The starting design is a 116-residue nanobody (VHH) that sits against a largely helical face of a chaperone from Pseudomonadota.

Target: MKAITKACKRVGGQSALARLLGCTHQAVQRMNACGVVPATRVLAIEALTGVSRYELRPDIFGEQPQPQQENTHA

Starting design: EVQLVESGGGLVQPGRSLTLSCAASGFTLSKYTTGWYRQAPGKQRELVAAINDAVKHYADSVKGRFTISRDNAKNSIYLQMNSLRPEDTALYYCAALDLATGEFYWGQGTQVTVSS

Predicted complex (target, then binder):
């Protein structure tokens, strides 16, 4: 599941996240469709949803050691 | 200088009520998305309730029990917590989202403990 999709679910959907962020529904819809969160929104979305900045934009924030790194071998 | 100061935390029995207050200085709360977060020992900080001009939002775990409100004249937000449960025990933070920068301003937190 995309990080932005998880973030939307945490707050009750795309419209809910848009209202909390003070942006349009279409802006959140675009983030969810692309799977890319704008750099200027990452910290706000992390705080509103609990989805980490490292999950939302690893290309910007790099990796921080977290219990949820993919360490499993199946 | 920007400050958020929480108050109203304490020790209460299950089923009782408590009201948290958060006073802001250095900025106007009504221009931001503001709210309450909580962090229990060993858990991640989670959004409890948020308010702005468009919406009040609540976490599913507190819907129907907690009410967020804002008093613009006092530059303050409040969290009315009813029917408190032991799982509501946490450090409760007031926070404000700066839409221009994407940063959150955080208070120091006020402890709420719900125990028999």
């Amino acid at each position: 599941m995309k990080a932005i999709t998880k973030a939307c679910k945490r707050v009750g959907g795309q419209s809910a996240l848009a209202r909390l962020l003070g942006c349009t529904h279409q802006a959140v819809q675009r983030m969810n469709a692309c799977g890319v969160v704008p750099a200027t929104r990452v910290l706000a979305i992390e705080a509103l949803t609990g989805v980490s900045r490292y999950e939302l934009r690893p290309d910007i924030f790099g990796e921080q050691p977290q219990p949820q790194q993919e360490n499993t071998h199946a | 200088e920007v400050q958020l100061v929480e108050s109203g935390g304490g020790l209460v029995q299950p089923g009782r009520s408590l009201t948290l207050s958060c006073a802001a200085s250095g900025f106007t709360l009504s221009k931001y998305t503001t709210g309450w977060y909580r962090q229990a020992p060993g858990k991640q900080r989670e959004l409890v309730a948020a308010i702005n001009d468009a919406v009040k939002h609540y976490a599913d775990s507190v819907k129907g029990r907690f009410t967020i409100s804002r008093d613009n004249a006092k530059n303050s937000i409040y969290l009315q917590m009813n029917s408190l449960r032991p799982e509501d025990t946490a450090l409760y933070y007031c926070a404000a989202l700066d839409l221009a920068t994407g940063e959150f301003y955080w208070g120091q937190g006020t402890q709420v403990t719900v125990s028999s």

Numbering runs sequentially along each chain rather than following an antibody scheme. Binder T33 in CDR1 and N52 in CDR2 hydrogen-bond to the target backbone at L20 and R19, respectively, while binder V55 and H57 cover target V11, R19 and L20. The binder's framework residues Y37 and L47, with CDR3 residues L97, G102 and F104, meet target A44, A47 and L48.

All structures, and all judgments of stronger, weaker or unchanged binding, are computed rather than measured. Each step mutates the baseline, the best design so far.

## Step 1: V55F

V55F underperforms the baseline in silico. This CDR2 valine rests against target R19, and with phenylalanine the binder cannot be placed reliably. The larger ring may be hard to accommodate in this sequence context, but the cause is uncertain.

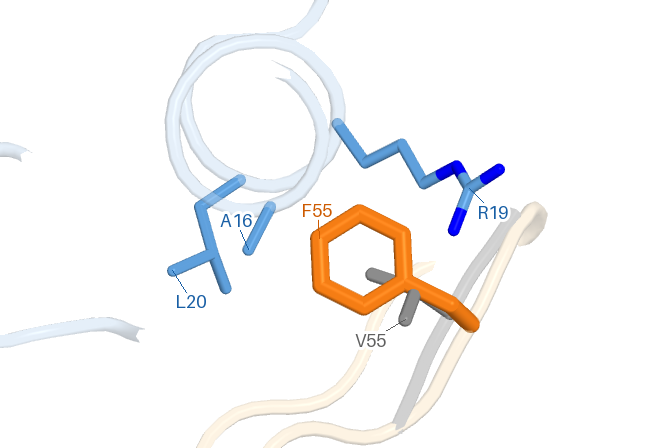
V55F is overlaid on the earlier pose, with the old side chain gray, the new one orange and target A16, R19 and L20 blue. Each close-up shows one of several predicted models, with close polar atoms joined by dashes; the text goes by what most predictions agree on, which may be fewer bonds.

## Step 2: L99H

L99H performs about level with the baseline. In CDR3, leucine grazes target L21, while histidine brushes L20, L21, G22 and R41. Such light contacts apparently add little, and leucine stays.

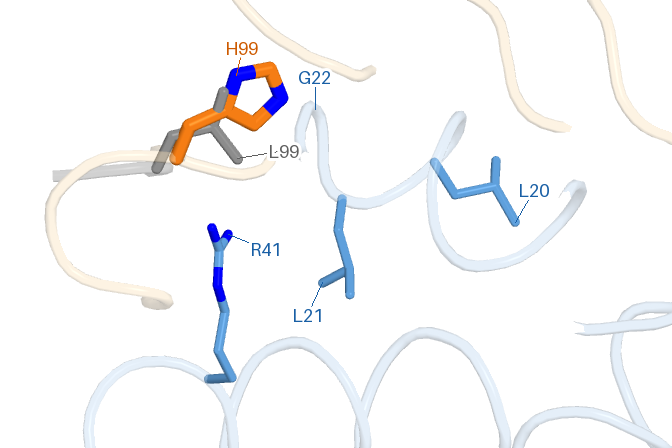
L99H is shown with target L20, L21, G22 and R41.

## Step 3: G102L

With G102L, predicted binding is essentially unchanged. Glycine's backbone hydrogen bond to target A44 gives way to leucine lying against target R41, and binder L99 settles onto target L21. Gains and losses may cancel, and the baseline stands.

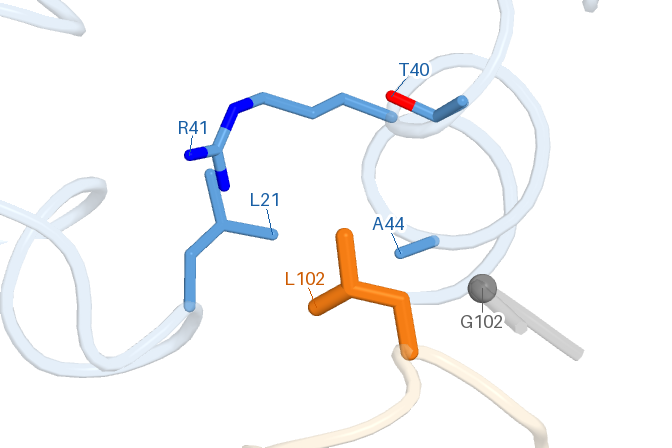
G102L appears beside target L21, T40, R41 and A44.

## Step 4: A50S

In silico, A50S underperforms. The CDR2 alanine only skims target L20, and the serine variant has no dependable pose. A hydroxyl may be costly to bury beside this nonpolar side chain.

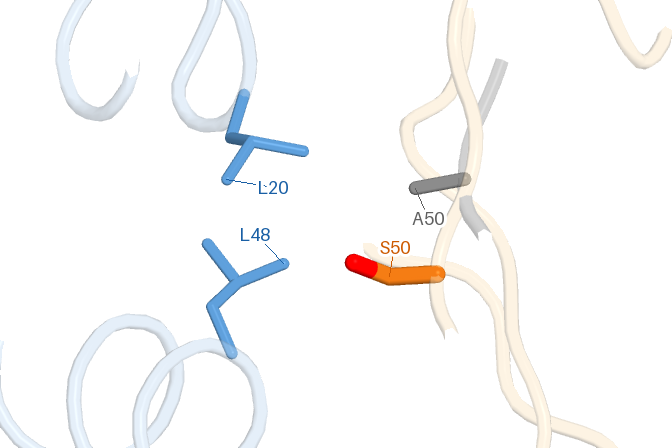
A50S is drawn with target L20 and L48.

## Step 5: H57L+L97F+G102Y+F104I

The combination H57L+L97F+G102Y+F104I underperforms in silico. It alters CDR2 contacts with target V11 and L20 together with CDR3 contacts along target A44, A47 and L48. No reliable complex emerges, and the loss cannot be assigned to any one mutation.

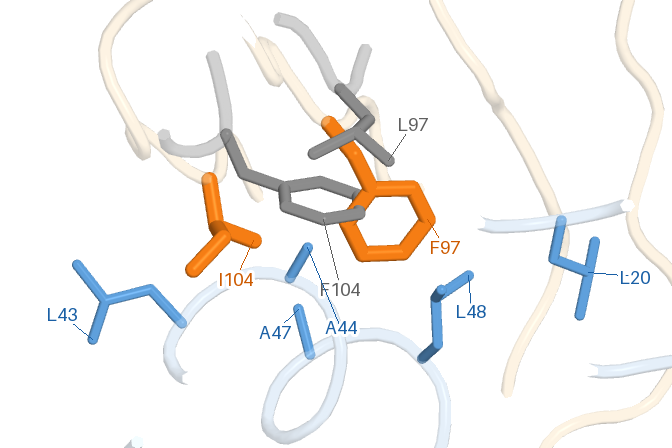
L97F and F104I are shown with target L20, L43, A44, A47 and L48.

## Step 6: N52L+H57F

N52L+H57F underperforms the baseline in silico. Leucine cannot reproduce asparagine's side-chain hydrogen bond to the target R19 backbone, and phenylalanine removes the polar atoms of the ring beside target V11 and L20. Either could matter, but the variant's placement is too uncertain to tell.

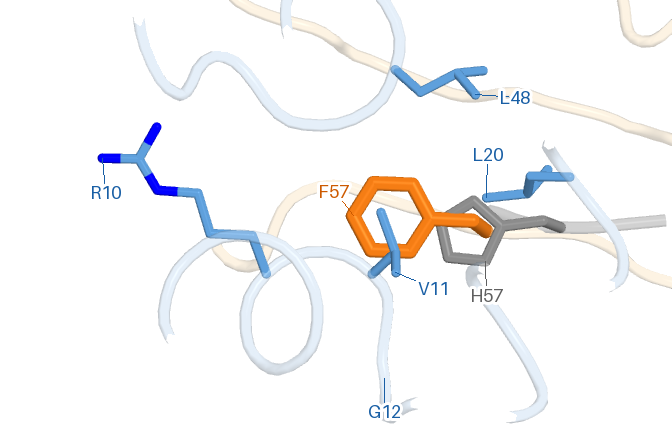
H57F appears with target R10, V11, G12, L20 and L48.

## Step 7: L97K

L97K roughly matches the baseline and is not kept. Leucine contacts target A44, whereas lysine hydrogen-bonds to the target R10 backbone in a different binding pose. The tie therefore does not show that the original site accepts a charge.

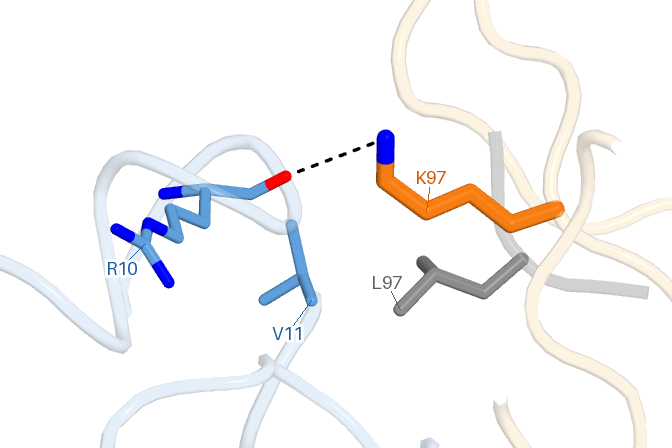
L97K is shown near target R10 and V11, with the old binder overlaid on the new pose.

## Step 8: H57L

On its own, H57L underperforms in silico. Histidine lies against target V11 and L20, and leucine leaves the pose unresolved. Although these neighbours are nonpolar, hydrophobicity alone seems insufficient, and a flat ring or polar group may be needed.

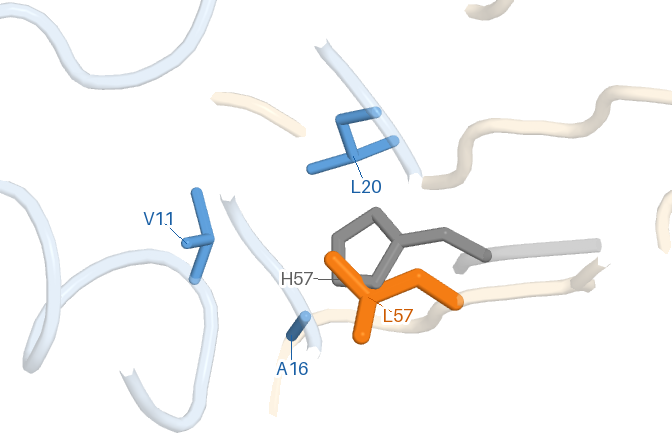
H57L is drawn beside target V11, A16 and L20.

## Step 9: G102Q

G102Q outperforms the baseline by a wide margin in silico and replaces it. The backbone hydrogen bond to target A44 is lost, but glutamine hydrogen-bonds to target R41 and the L21 backbone while resting against R41 and A44. Binder L99 gains packing with target L21, and binder T33 loses its packing with target L20. Since leucine at 102 also reaches R41 without benefit, the amide's hydrogen bonds probably explain the gain.

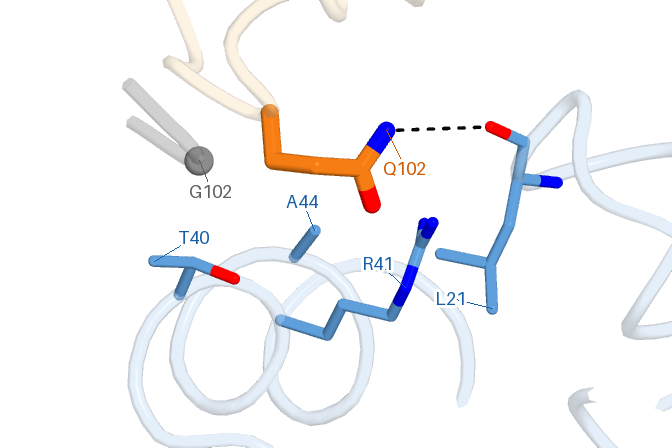
G102Q is shown with target L21, T40, R41 and A44.

## Step 10: V55F+D98S+L99H+E103Q

Together, V55F+D98S+L99H+E103Q outperform the baseline in silico and are carried forward. F55 adds target A16 to valine's contacts with R19 and L20, while H99 keeps target G22 but releases L21. Binder positions 98 and 103 make no lasting contact before or after. Binder T33 regains its packing with target L20, and binder Q102 leaves target A44.

No mutation can be credited individually. V55F is unfavorable alone in step 1, so its effect may depend on the surrounding sequence.

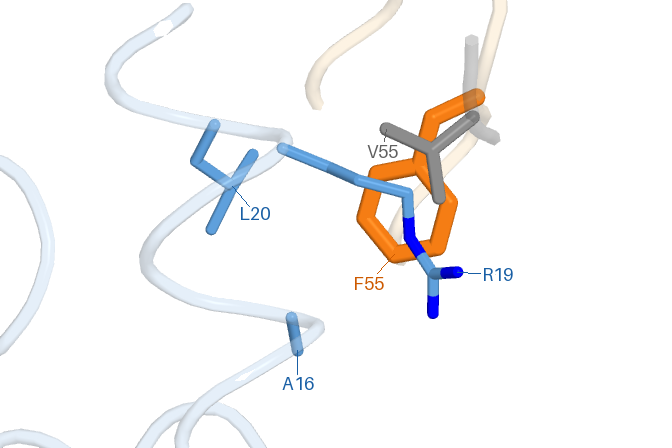
V55F appears with target A16, R19 and L20.

## Step 11: F104M

F104M makes little difference in silico, so the baseline stands. Phenylalanine spans target A44, A47 and L48, while methionine retains only A47. The ring's broader coverage appears dispensable.

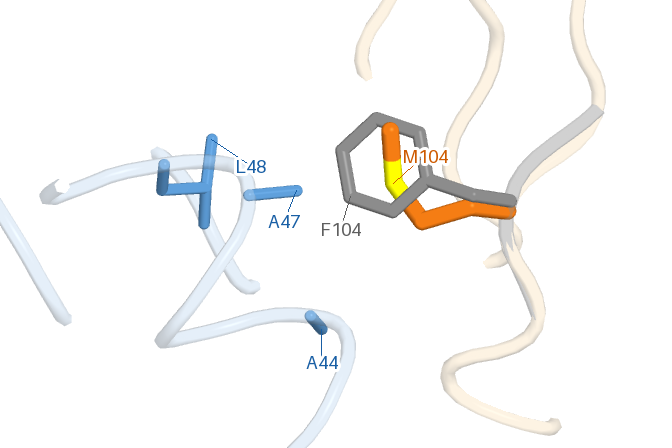
F104M is drawn with target A44, A47 and L48.

## Step 12: H99I

H99I underperforms in silico. Both side chains lie against G22 in a target loop, so the contacts do not explain the difference.

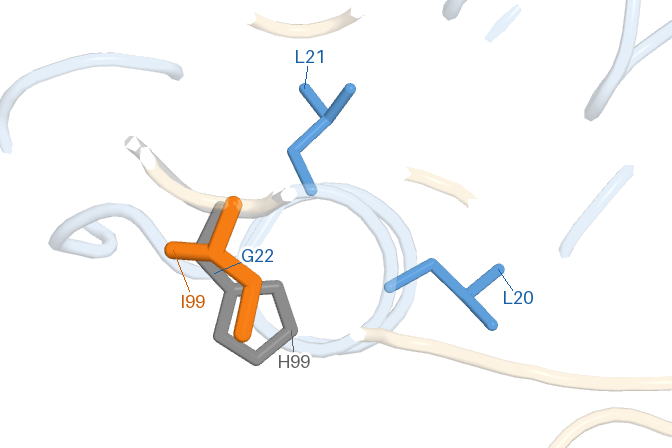
H99I is shown beside target L20, L21 and G22.

## Step 13: T33R+N52G+F55Y+F104L

T33R+N52G+F55Y+F104L underperforms severely in silico. The variant has no trustworthy pose. Bulky arginine and side-chain-free glycine replace the residues that hydrogen-bond to the target backbone at L20 and R19. That is a plausible cause, though it cannot be separated from the changes to binder F55 and F104.

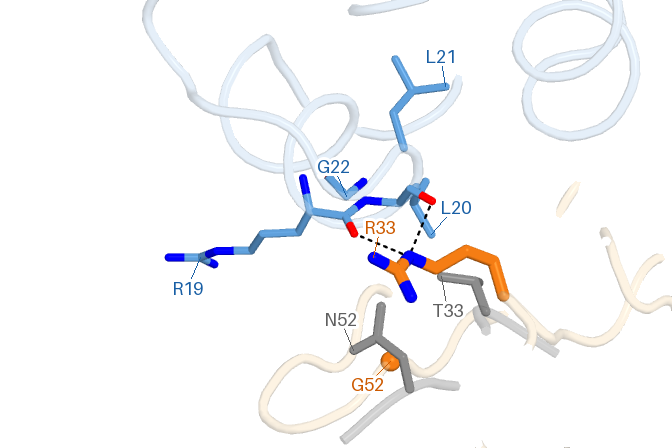
T33R and N52G appear with target R19, L20, L21 and G22.

## Step 14: Q102N

Q102N underperforms the baseline in silico. Asparagine still hydrogen-bonds to target R41 but no longer lies along it, and its backbone partner switches from target L21 to T40. Being one methylene shorter, it probably cannot bridge L21 and R41.

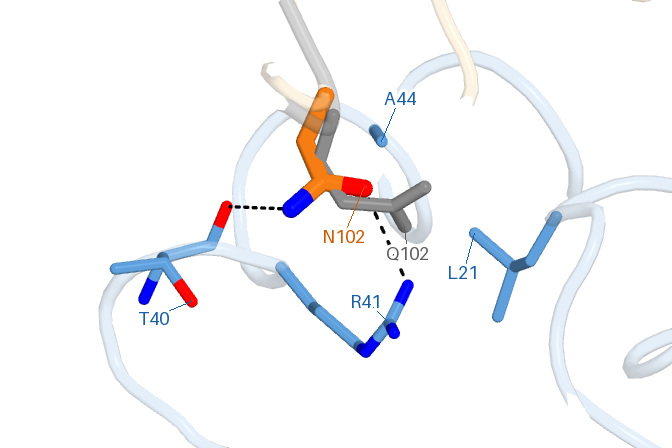
Q102N is drawn with target L21, T40, R41 and A44.

## Step 15: H57Y+F104M

H57Y+F104M outperforms in silico and becomes the baseline. Tyrosine keeps target V11 but loses L20, and methionine again holds only target A47. Because F104M alone is neutral on the same baseline, the gain likely comes from H57Y, by itself or in concert with methionine. Tyrosine preserves a ring with a polar group, but the contacts do not reveal its advantage.

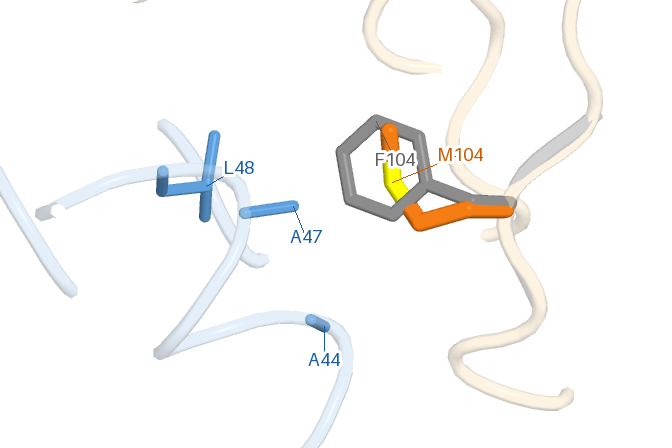
F104M is shown beside target A44, A47 and L48.

## Step 16: F55Y+Y57W+L97I+H99Y

In silico, F55Y+Y57W+L97I+H99Y underperforms. Binder Y55 and Y99 keep their predecessors' contacts, while W57 adds target L20 and a hydrogen bond to the V11 backbone. Binder I97 trades target L21 and A44 for L48, and binder M104 gains target L43. Binder Q102 picks up target T40 and A44 but loses its hydrogen bond to L21. The loosened hold on L21 may outweigh the additions, although no mutation is isolated.

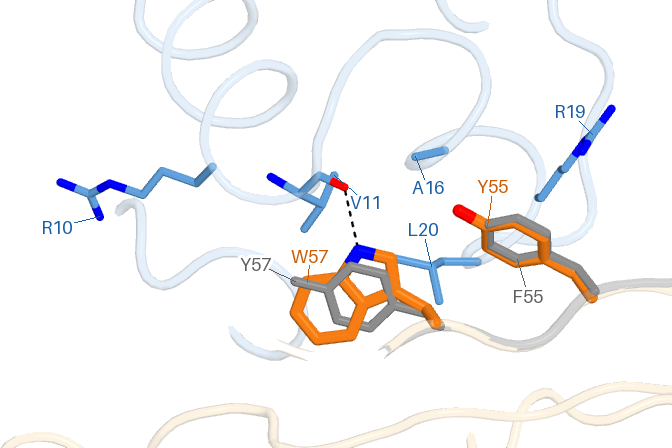
F55Y and Y57W appear with target R10, V11, A16, R19 and L20.

## The resulting design

The best design comes from step 15. It carries V55F+H57Y+D98S+L99H+G102Q+E103Q+F104M, far outperforms the start in silico and has a confidently predicted interface.

Final design: EVQLVESGGGLVQPGRSLTLSCAASGFTLSKYTTGWYRQAPGKQRELVAAINDAFKYYADSVKGRFTISRDNAKNSIYLQMNSLRPEDTALYYCAALSHATQQMYWGQGTQVTVSS

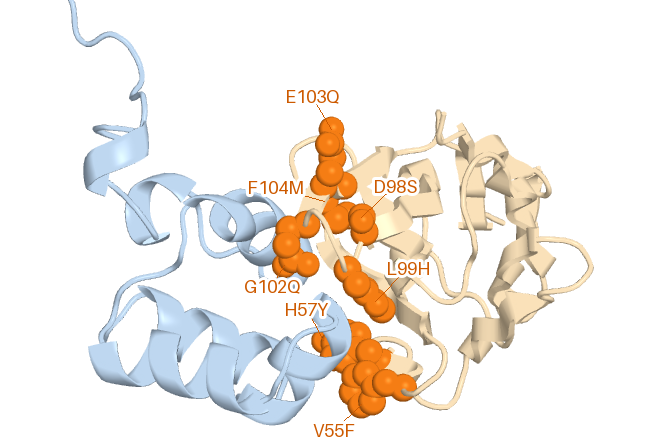
The final complex shows the target in pale blue and the binder in pale orange, with side chains that differ from the start as orange spheres.

The predictions most clearly favor glutamine at binder position 102, an amide long enough to link target R41 with the L21 backbone. At 57 they favor a polar aromatic, especially tyrosine, against target V11. The preferred design also lays F55 across target A16, R19 and L20 and sets H99 against target G22, though these arrive as part of a group.

Small polar T33 and N52 hold the target backbone at L20 and R19. Binder Y37, L47, L97 and M104 provide largely nonpolar cover for target A44, A47 and L48, with Y37 also hydrogen-bonding to the A47 backbone. Position 104 accepts phenylalanine or methionine.

The predictions disfavor serine at 50, leucine at 57, isoleucine at 99 and shortening Q102 to asparagine, as well as the tested combinations that replace T33 or N52. Overall, they suggest that well-placed hydrogen bonds to the target backbone from R19 to L21 matter more than simply adding contacts.